# Nanobody design against a Pseudomonas lipoprotein

Target, a Pseudomonas lipoprotein (possibly one domain of it): MKKLNVTVSLILLSILSGCASEPKTPKAGESVVYIKAQSGNEMLARSLDSERATSLNQFNISAGKHTMEVGLVKVGYQNSHRRCVATLTYGNFLPDSSYTLVENSSGADVKVALLDNEGKTVAETDKVPCL

Starting nanobody: QVQLQESGGGLVQAGDSLRLSCAASGRTSNIDLMGWFRQAPGKEREFVAASESGTYYADSVKGRFTISRNNAKNTVYLQMNSLKPEDTAVYYCVARVYYPGLRPGSRRYKLYWGQGTQVTVSS

Co-folded model of the target and the binder:
Amino acid sequence: MKKLNVTVSLILLSILSGCASEPKTPKAGESVVYIKAQSGNEMLARSLDSERATSLNQFNISAGKHTMEVGLVKVGYQNSHRRCVATLTYGNFLPDSSYTLVENSSGADVKVALLDNEGKTVAETDKVPCL
Amino acid sequence: QVQLQESGGGLVQAGDSLRLSCAASGRTSNIDLMGWFRQAPGKEREFVAASESGTYYADSVKGRFTISRNNAKNTVYLQMNSLKPEDTAVYYCVARVYYPGLRPGSRRYKLYWGQGTQVTVSS
Repeated sequence: MKKLNVTVSLILLSILSGCASEPKTPKAGESVVYIKAQSGNEMLARSLDSERATSLNQFNISAGKHTMEVGLVKVGYQNSHRRCVATLTYGNFLPDSSYTLVENSSGADVKVALLDNEGKTVAETDKVPCL
Repeated sequence: QVQLQESGGGLVQAGDSLRLSCAASGRTSNIDLMGWFRQAPGKEREFVAASESGTYYADSVKGRFTISRNNAKNTVYLQMNSLKPEDTAVYYCVARVYYPGLRPGSRRYKLYWGQGTQVTVSS
């Protein structure tokens, strides 16, 4: 006599909820690493700790040690393109802080540096190989 | 300006416990985080634990180390249990002091470091 119209609604709701929950905002305790290329170039996140990056323009990271991989497209003379992959490890990330990965290239040498929130370099790659 | 003084380091055997303390003095009213880093011989300094609004740990110490803080004394503690030879390092206290940024509502910070206390864990 009663009941049996509940089943369909609950199942459909649970299936759809996963699509709307992809966060770009750092979780409590996470820090953000912004990614910034020099003018005319592009630099994007590739992986964090050997796992595919979840965002192209920043890393959200816990405190401690992390290894960040970025891809860089450097536009040069006559619209030539060089493609580089840089890997940078930094062990001293604090919680709830902001950092910036910047292209720190000089001439043909490509480097990537990590800046703290006061703009001070706290880590830098050696010369990055490019193809 | 903040000064940090660590204490409680020493020589222990694997499996033992130690408790480190770090007291902050000076202009302590704007400290929003206290924590611990360590540096083993031949290695880069690495994060261990921090106390802010919550507590944060490096993966290598989770479940063995506990950070706690007495805000009235501006003191942070690191209880280190089940110590391993790999925990051998100089342990540095850190305090994060915030100040206003250039934009309204923004903040900058500065880190202050202690001189370190040696922890040696023999096998």

The site consisted mostly of target loops: Ala28–Gly29, Ala63–Lys65, Gly91–Ser97 and Asn117–Glu118. Numbering is sequential along each chain, rather than following an antibody scheme, and all changes were made in the nanobody. Every structure and binding outcome here was computed, not measured.

## 1. Glu52Thr, Arg103Asp, Tyr109Asp

In CDR2, Glu52 lay against the target's similarly charged Asp96. In CDR3, Arg103 had no lasting contact and Tyr109 rested on target Asn117.

Predicted binding was stronger, and this became the working design. Thr52 hydrogen-bonded to Asp96, Asp109 stayed against Asn117, and Asp103 remained uninvolved. Binder Tyr56 added contact with target Ala28 and a hydrogen bond to the Gly29 backbone. Relief of charge repulsion plausibly helped, though no change was tested alone.

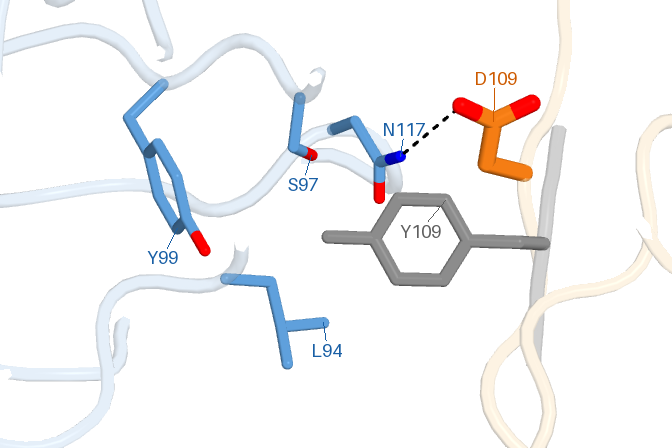
Tyr109Asp near target Leu94, Ser97 and Asn117, with the old side chain gray, the new one orange and target residues blue. These views use one predicted model apiece and draw its polar contacts as dashes; the text counts only contacts that most of the models share.

## 2. Thr52Ser, Arg96Glu, Lys110Arg

Thr52 hydrogen-bonded to target Asp96, and CDR3's Arg96 to the backbone of target Pro95 and Asp96. Lys110 only grazed target Glu118.

The modelled interface deteriorated, and the variant was dropped. Ser52 kept its hydrogen bond, binder Ser53 also engaged Asp96, and Arg110 formed a salt bridge with Glu118. Glu96 switched to target Ser97 and Asn117. Losing the arginine's backbone bonds may have outweighed the additions.

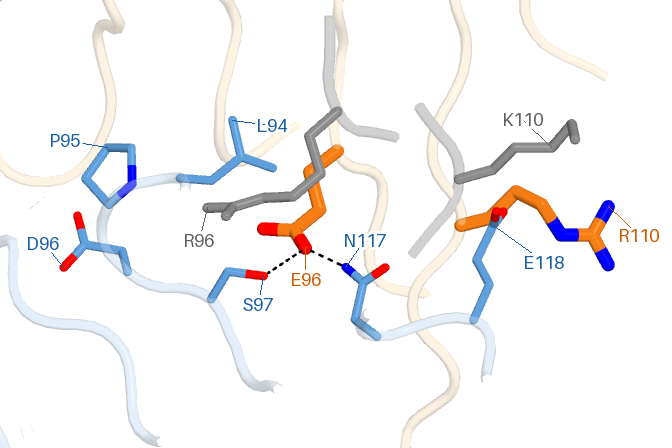
Arg96Glu and Lys110Arg with target Pro95, Asp96, Ser97, Asn117 and Glu118.

## 3. Leu33Tyr, Arg96Asn, Asp109Tyr

CDR1's Leu33 sat against target Leu94 and Pro95, Arg96 held the adjoining backbone, and Asp109 touched target Asn117.

A large predicted loss ruled the variant out. It could not be placed reliably on the target, so the cause is uncertain, but asparagine may have been too short to stand in for arginine.

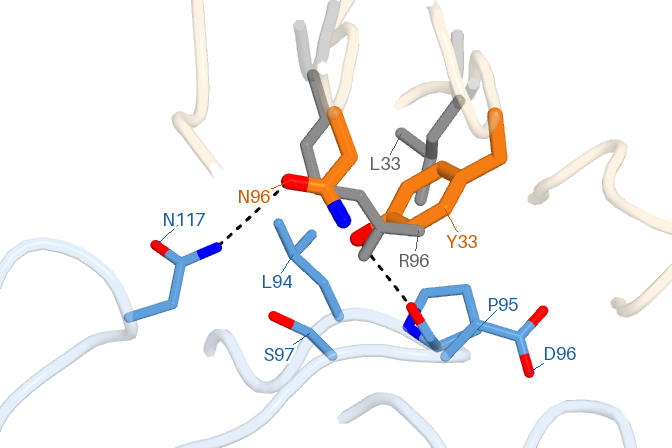
Arg96Asn and Leu33Tyr beside target Leu94, Pro95 and Asp96.

## 4. Leu33Phe, Ala50Val, Arg96Ser

Leu33 and CDR2's Ala50 both met target Pro95, whose backbone accepted a hydrogen bond from Arg96.

Predicted binding was far weaker, and the working design stood. No dependable arrangement emerged. The larger side chains may have crowded the proline, while serine lacked arginine's reach.

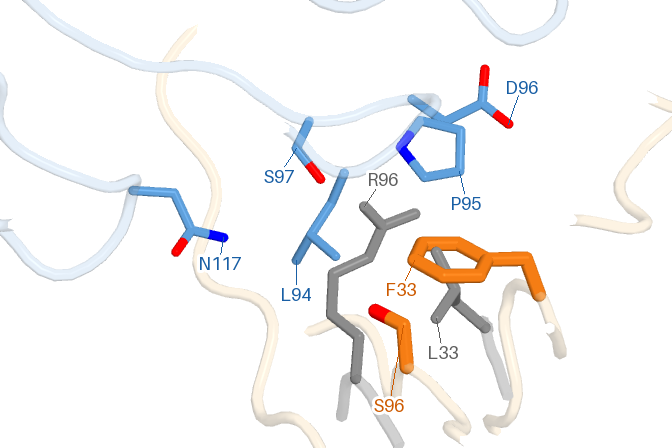
Leu33Phe and Arg96Ser around target Leu94, Pro95 and Asp96.

## 5. Arg107Leu, Asp109Glu, Leu111Phe

Within CDR3, Arg107 brushed target Asn117, Asp109 lay against it, and Leu111 contacted target Leu94.

The modelled interface deteriorated sharply, and the changes were discarded. With the binding geometry uncertain, there were no contacts to interpret, although extra bulk at 109 or 111 might have fitted poorly.

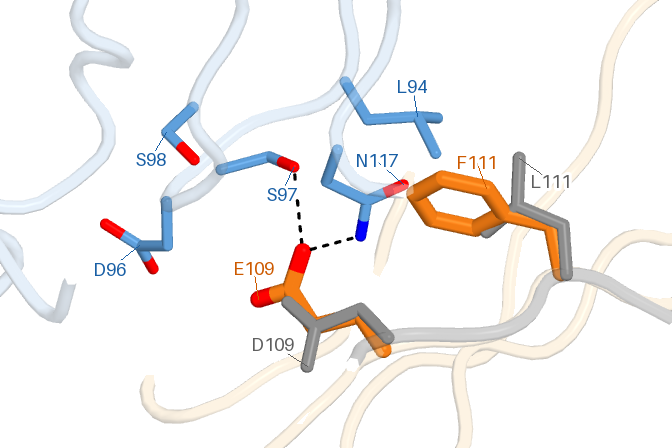
Asp109Glu and Leu111Phe near target Leu94, Ser97 and Asn117.

## 6. Thr52Lys, Tyr56Leu

Thr52 hydrogen-bonded to target Asp96. Tyr56 spanned target Ala28, Gly29 and Pro95 and bonded to the Gly29 backbone.

Predicted binding was greatly reduced, so neither change was kept. The complex had no trustworthy placement. Lysine complements Asp96 in charge, but may have been too long here; leucine also lacks tyrosine's hydroxyl.

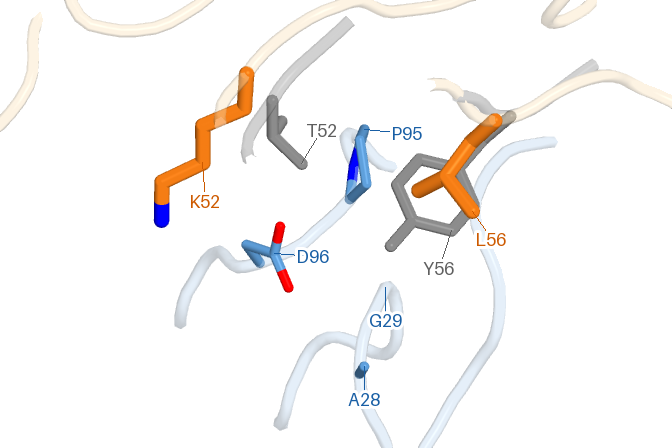
Tyr56Leu and Thr52Lys with target Ala28, Gly29, Pro95 and Asp96.

## 7. Ser53His, Tyr56Val

Ser53, in CDR2, had no persistent partner, whereas Tyr56 touched target Ala28, Gly29 and Pro95.

Predicted binding was essentially unchanged, and the working design was retained. His53 found no partner either, and Val56 kept only Pro95. The tyrosine's contacts with Ala28 and Gly29 therefore seemed dispensable, at least alongside His53.

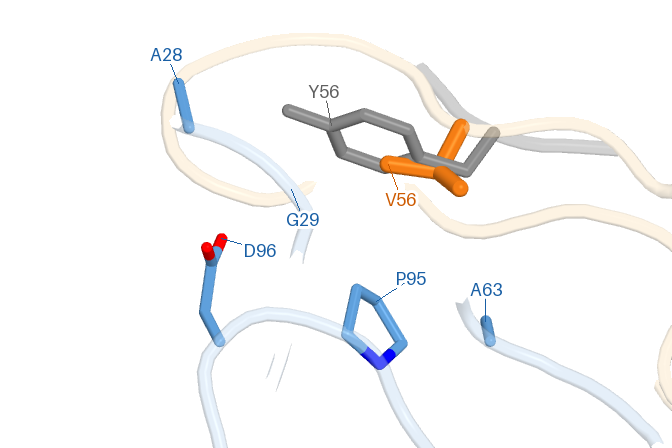
Tyr56Val near target Ala28, Gly29 and Pro95.

## 8. Arg96Tyr, Leu111Val

Arg96 bonded to the backbone of target Pro95 and Asp96, while Leu111 leaned on target Leu94.

The result was a large predicted loss, and the variant was set aside. Its position on the target was unresolved. Tyrosine probably could not reproduce the bonds of arginine's flexible, charged side chain, though valine may have contributed.

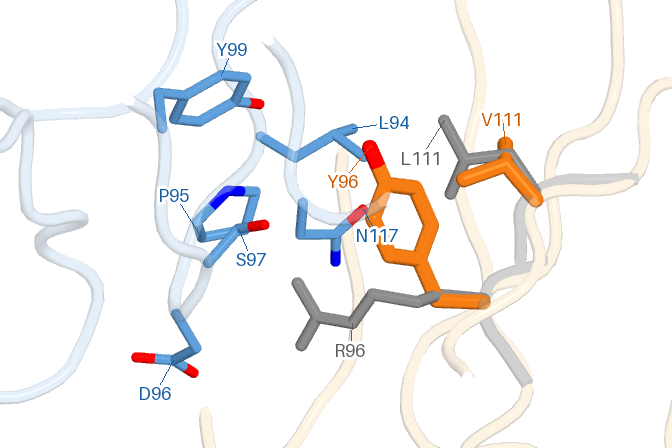
Arg96Tyr and Leu111Val, superimposed on the working design's pose, near target Leu94, Pro95 and Asp96.

## 9. Arg108Lys, Lys110Arg, Leu111Pro

Arg108 made no regular contact, Lys110 skimmed target Glu118, and Leu111 rested on target Leu94.

The modelled interface improved, giving a new working design. Lys108 reached Glu118, and Arg110 lay against it in a salt bridge. Pro111 made only slight contact with target Leu94, which binder Val94 now touched. Better pairing with the acidic Glu118 is a likely explanation, although the same bridge had not rescued variant 2.

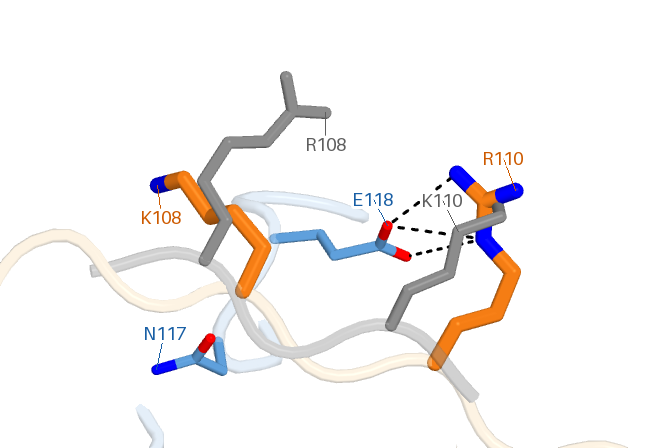
Lys110Arg and Arg108Lys beside target Asn117 and Glu118.

## 10. Tyr98Thr, Leu102Tyr

Neither of these CDR3 residues was in sustained contact with the target.

Predicted binding was improved, and both changes were carried forward. The new side chains also stayed off the target. Binder Asp109 gained a hydrogen bond to target Ser97, while Arg96 lost its bond to the target's Asp96 backbone. The effect was presumably indirect, perhaps through the shape of CDR3.

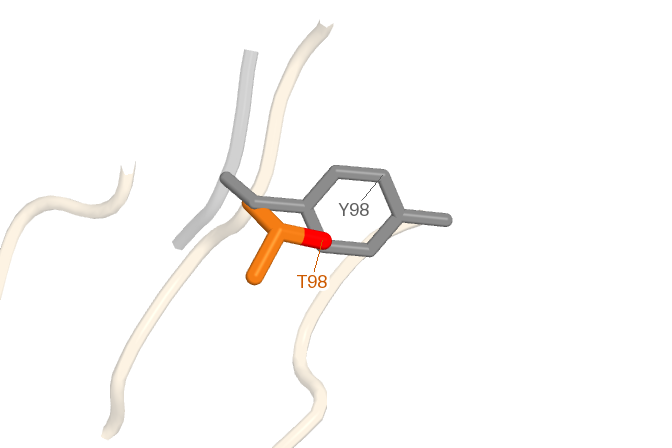
Tyr98Thr, with no target residue close enough to be drawn.

## 11. Arg107Gln, Lys108Ala, Asp109Glu

Arg107 lightly touched target Asn117. Lys108 by now hydrogen-bonded to that residue's backbone, while Asp109 bonded to target Ser97 and, through its own backbone, to Asn117.

Predicted binding fell steeply, and the variant was not adopted. Gln107 and Ala108 made only glancing contacts, and Glu109 touched Asn117 without either hydrogen bond. New contacts from binder Tyr56 to target Asp96 and binder Arg96 to target Leu94 did not compensate. The lost polar network probably mattered.

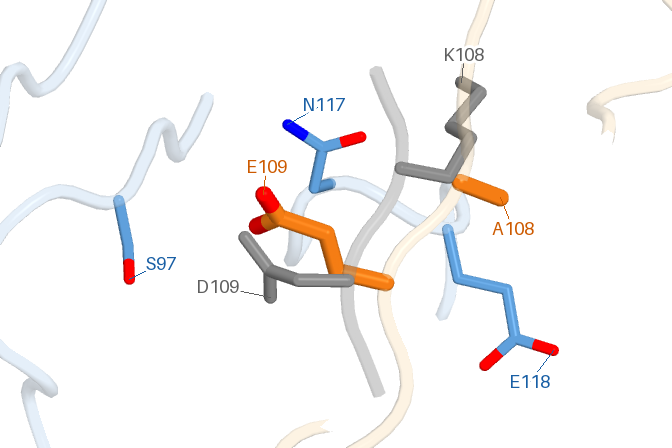
Asp109Glu and Lys108Ala with target Ser97, Asn117 and Glu118.

## 12. Ala50Thr, Arg107Tyr, Arg110Tyr

Ala50 contacted target Pro95, Arg107 grazed target Asn117, and Arg110 was salt-bridged to target Glu118.

The modelled interface was much worse, leaving the working design in place. No credible docking was found. Tyrosine cannot supply the salt bridge, and threonine may have crowded Pro95.

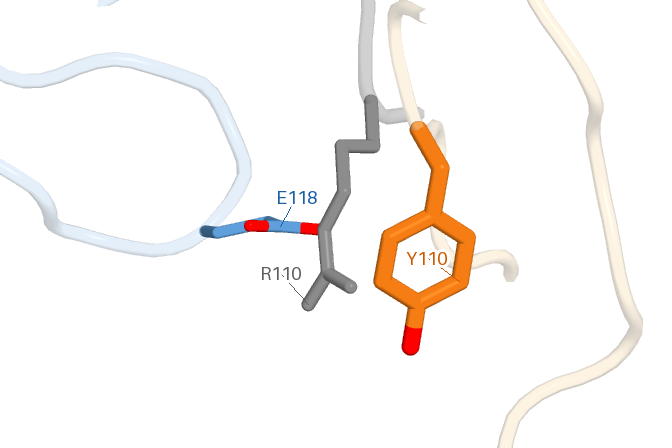
Arg110Tyr next to target Glu118.

## 13. Leu33Ile, Tyr56Ile, Tyr99Lys

Leu33 touched target Pro95, and Tyr56 covered target Ala28, Gly29 and Pro95. CDR3's Tyr99 lay against target Glu118 and hydrogen-bonded to it.

These changes brought a large predicted loss and were dropped. Both isoleucines still met Pro95, and Ile56 touched Gly29 without a hydrogen bond. Lys99 failed to engage Glu118 despite its opposite charge. Binder Arg96 shifted from Pro95 to target Ser97, and Lys108 released target Asn117. Since variant 7 tolerated losing Tyr56, a disturbed CDR3 seems the likelier cause.

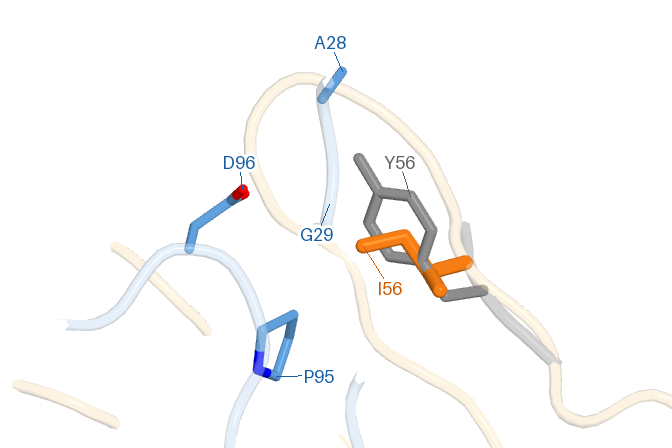
Tyr56Ile near target Ala28, Gly29 and Pro95.

## 14. Leu33Val, Thr52Arg, Arg96Leu

Leu33 lay against target Pro95 and Arg96 bonded to its backbone. Thr52 now only brushed target Pro95 and Asp96.

Predicted binding was much weaker, and nothing was carried forward. The complex could not be modelled with confidence. Leucine's side chain cannot donate a hydrogen bond, and arginine may have been too large at 52.

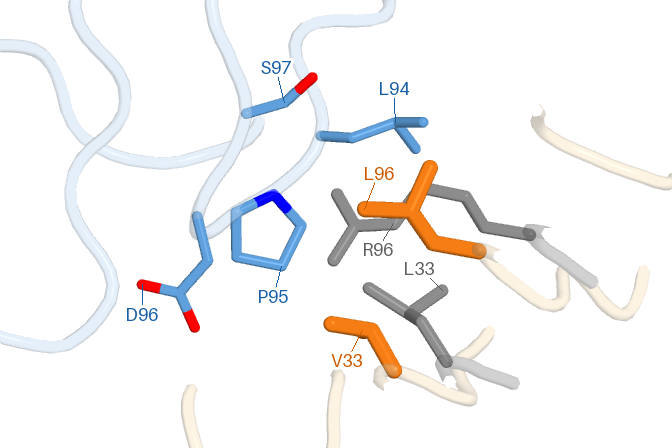
Arg96Leu and Leu33Val around target Leu94, Pro95 and Asp96.

## 15. Ala50Leu, Thr52Asn, Tyr99Asn

Ala50 sat against target Pro95, Thr52 skirted target Pro95 and Asp96, and Tyr99 hydrogen-bonded to target Glu118.

The modelled interface deteriorated severely, and the working design stayed. No reliable placement emerged. Leucine may have overfilled the space beside Pro95, and asparagine at 99 may have fallen short of Glu118.

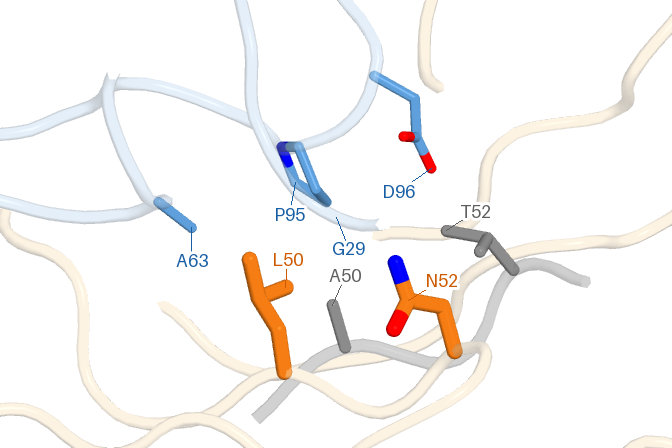
Ala50Leu and Thr52Asn near target Gly29, Pro95 and Asp96.

## Final design

The best design was variant 10, which combined the changes of variants 1, 9 and 10: QVQLQESGGGLVQAGDSLRLSCAASGRTSNIDLMGWFRQAPGKEREFVAASTSGTYYADSVKGRFTISRNNAKNTVYLQMNSLKPEDTAVYYCVARVTYPGYDPGSRKDRPYWGQGTQVTVSS

Its predicted binding was far stronger than the starting nanobody's, and its modelled interface was moderately confident.

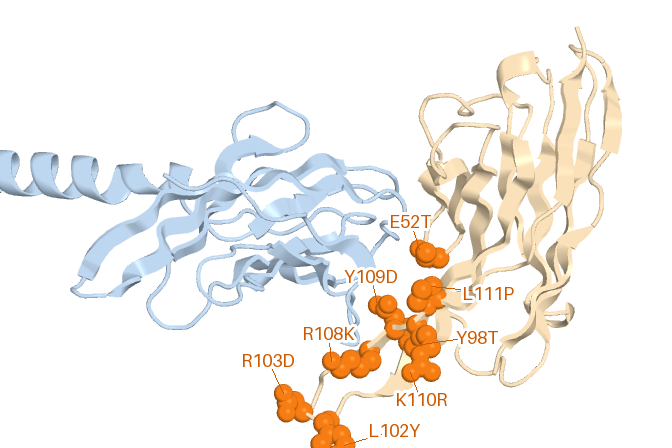
The final complex, with the target pale blue, the binder pale orange and side chains that differ from the start as orange spheres.

## What the target wants

The predictions favor compact nonpolar side chains around target Leu94 and Pro95, supplied by binder Leu33, Ala50, Val94 and Pro111, with Arg96 bonding to the Pro95 backbone. Binder Tyr56 also covered Pro95, though valine was tolerated. At the polar end, they favor binder Asp109 for target Ser97 and Asn117, Lys108 for Asn117, and Tyr99 and Arg110 for Glu118. The unvaried framework contributed too: Phe37 and Trp113 met target Asn92, Phe47 met Ala63 and Gly64, and Glu44 paired with Lys65.

They favor a small, neutral residue such as threonine at binder position 52, over an acid or a long basic side chain. Every variant that replaced Leu33, Arg96 or Tyr99, enlarged Ala50 or put glutamate at 109 showed a predicted loss. Those changes always came with others, so they are best treated as risks to avoid, with their individual effects unknown.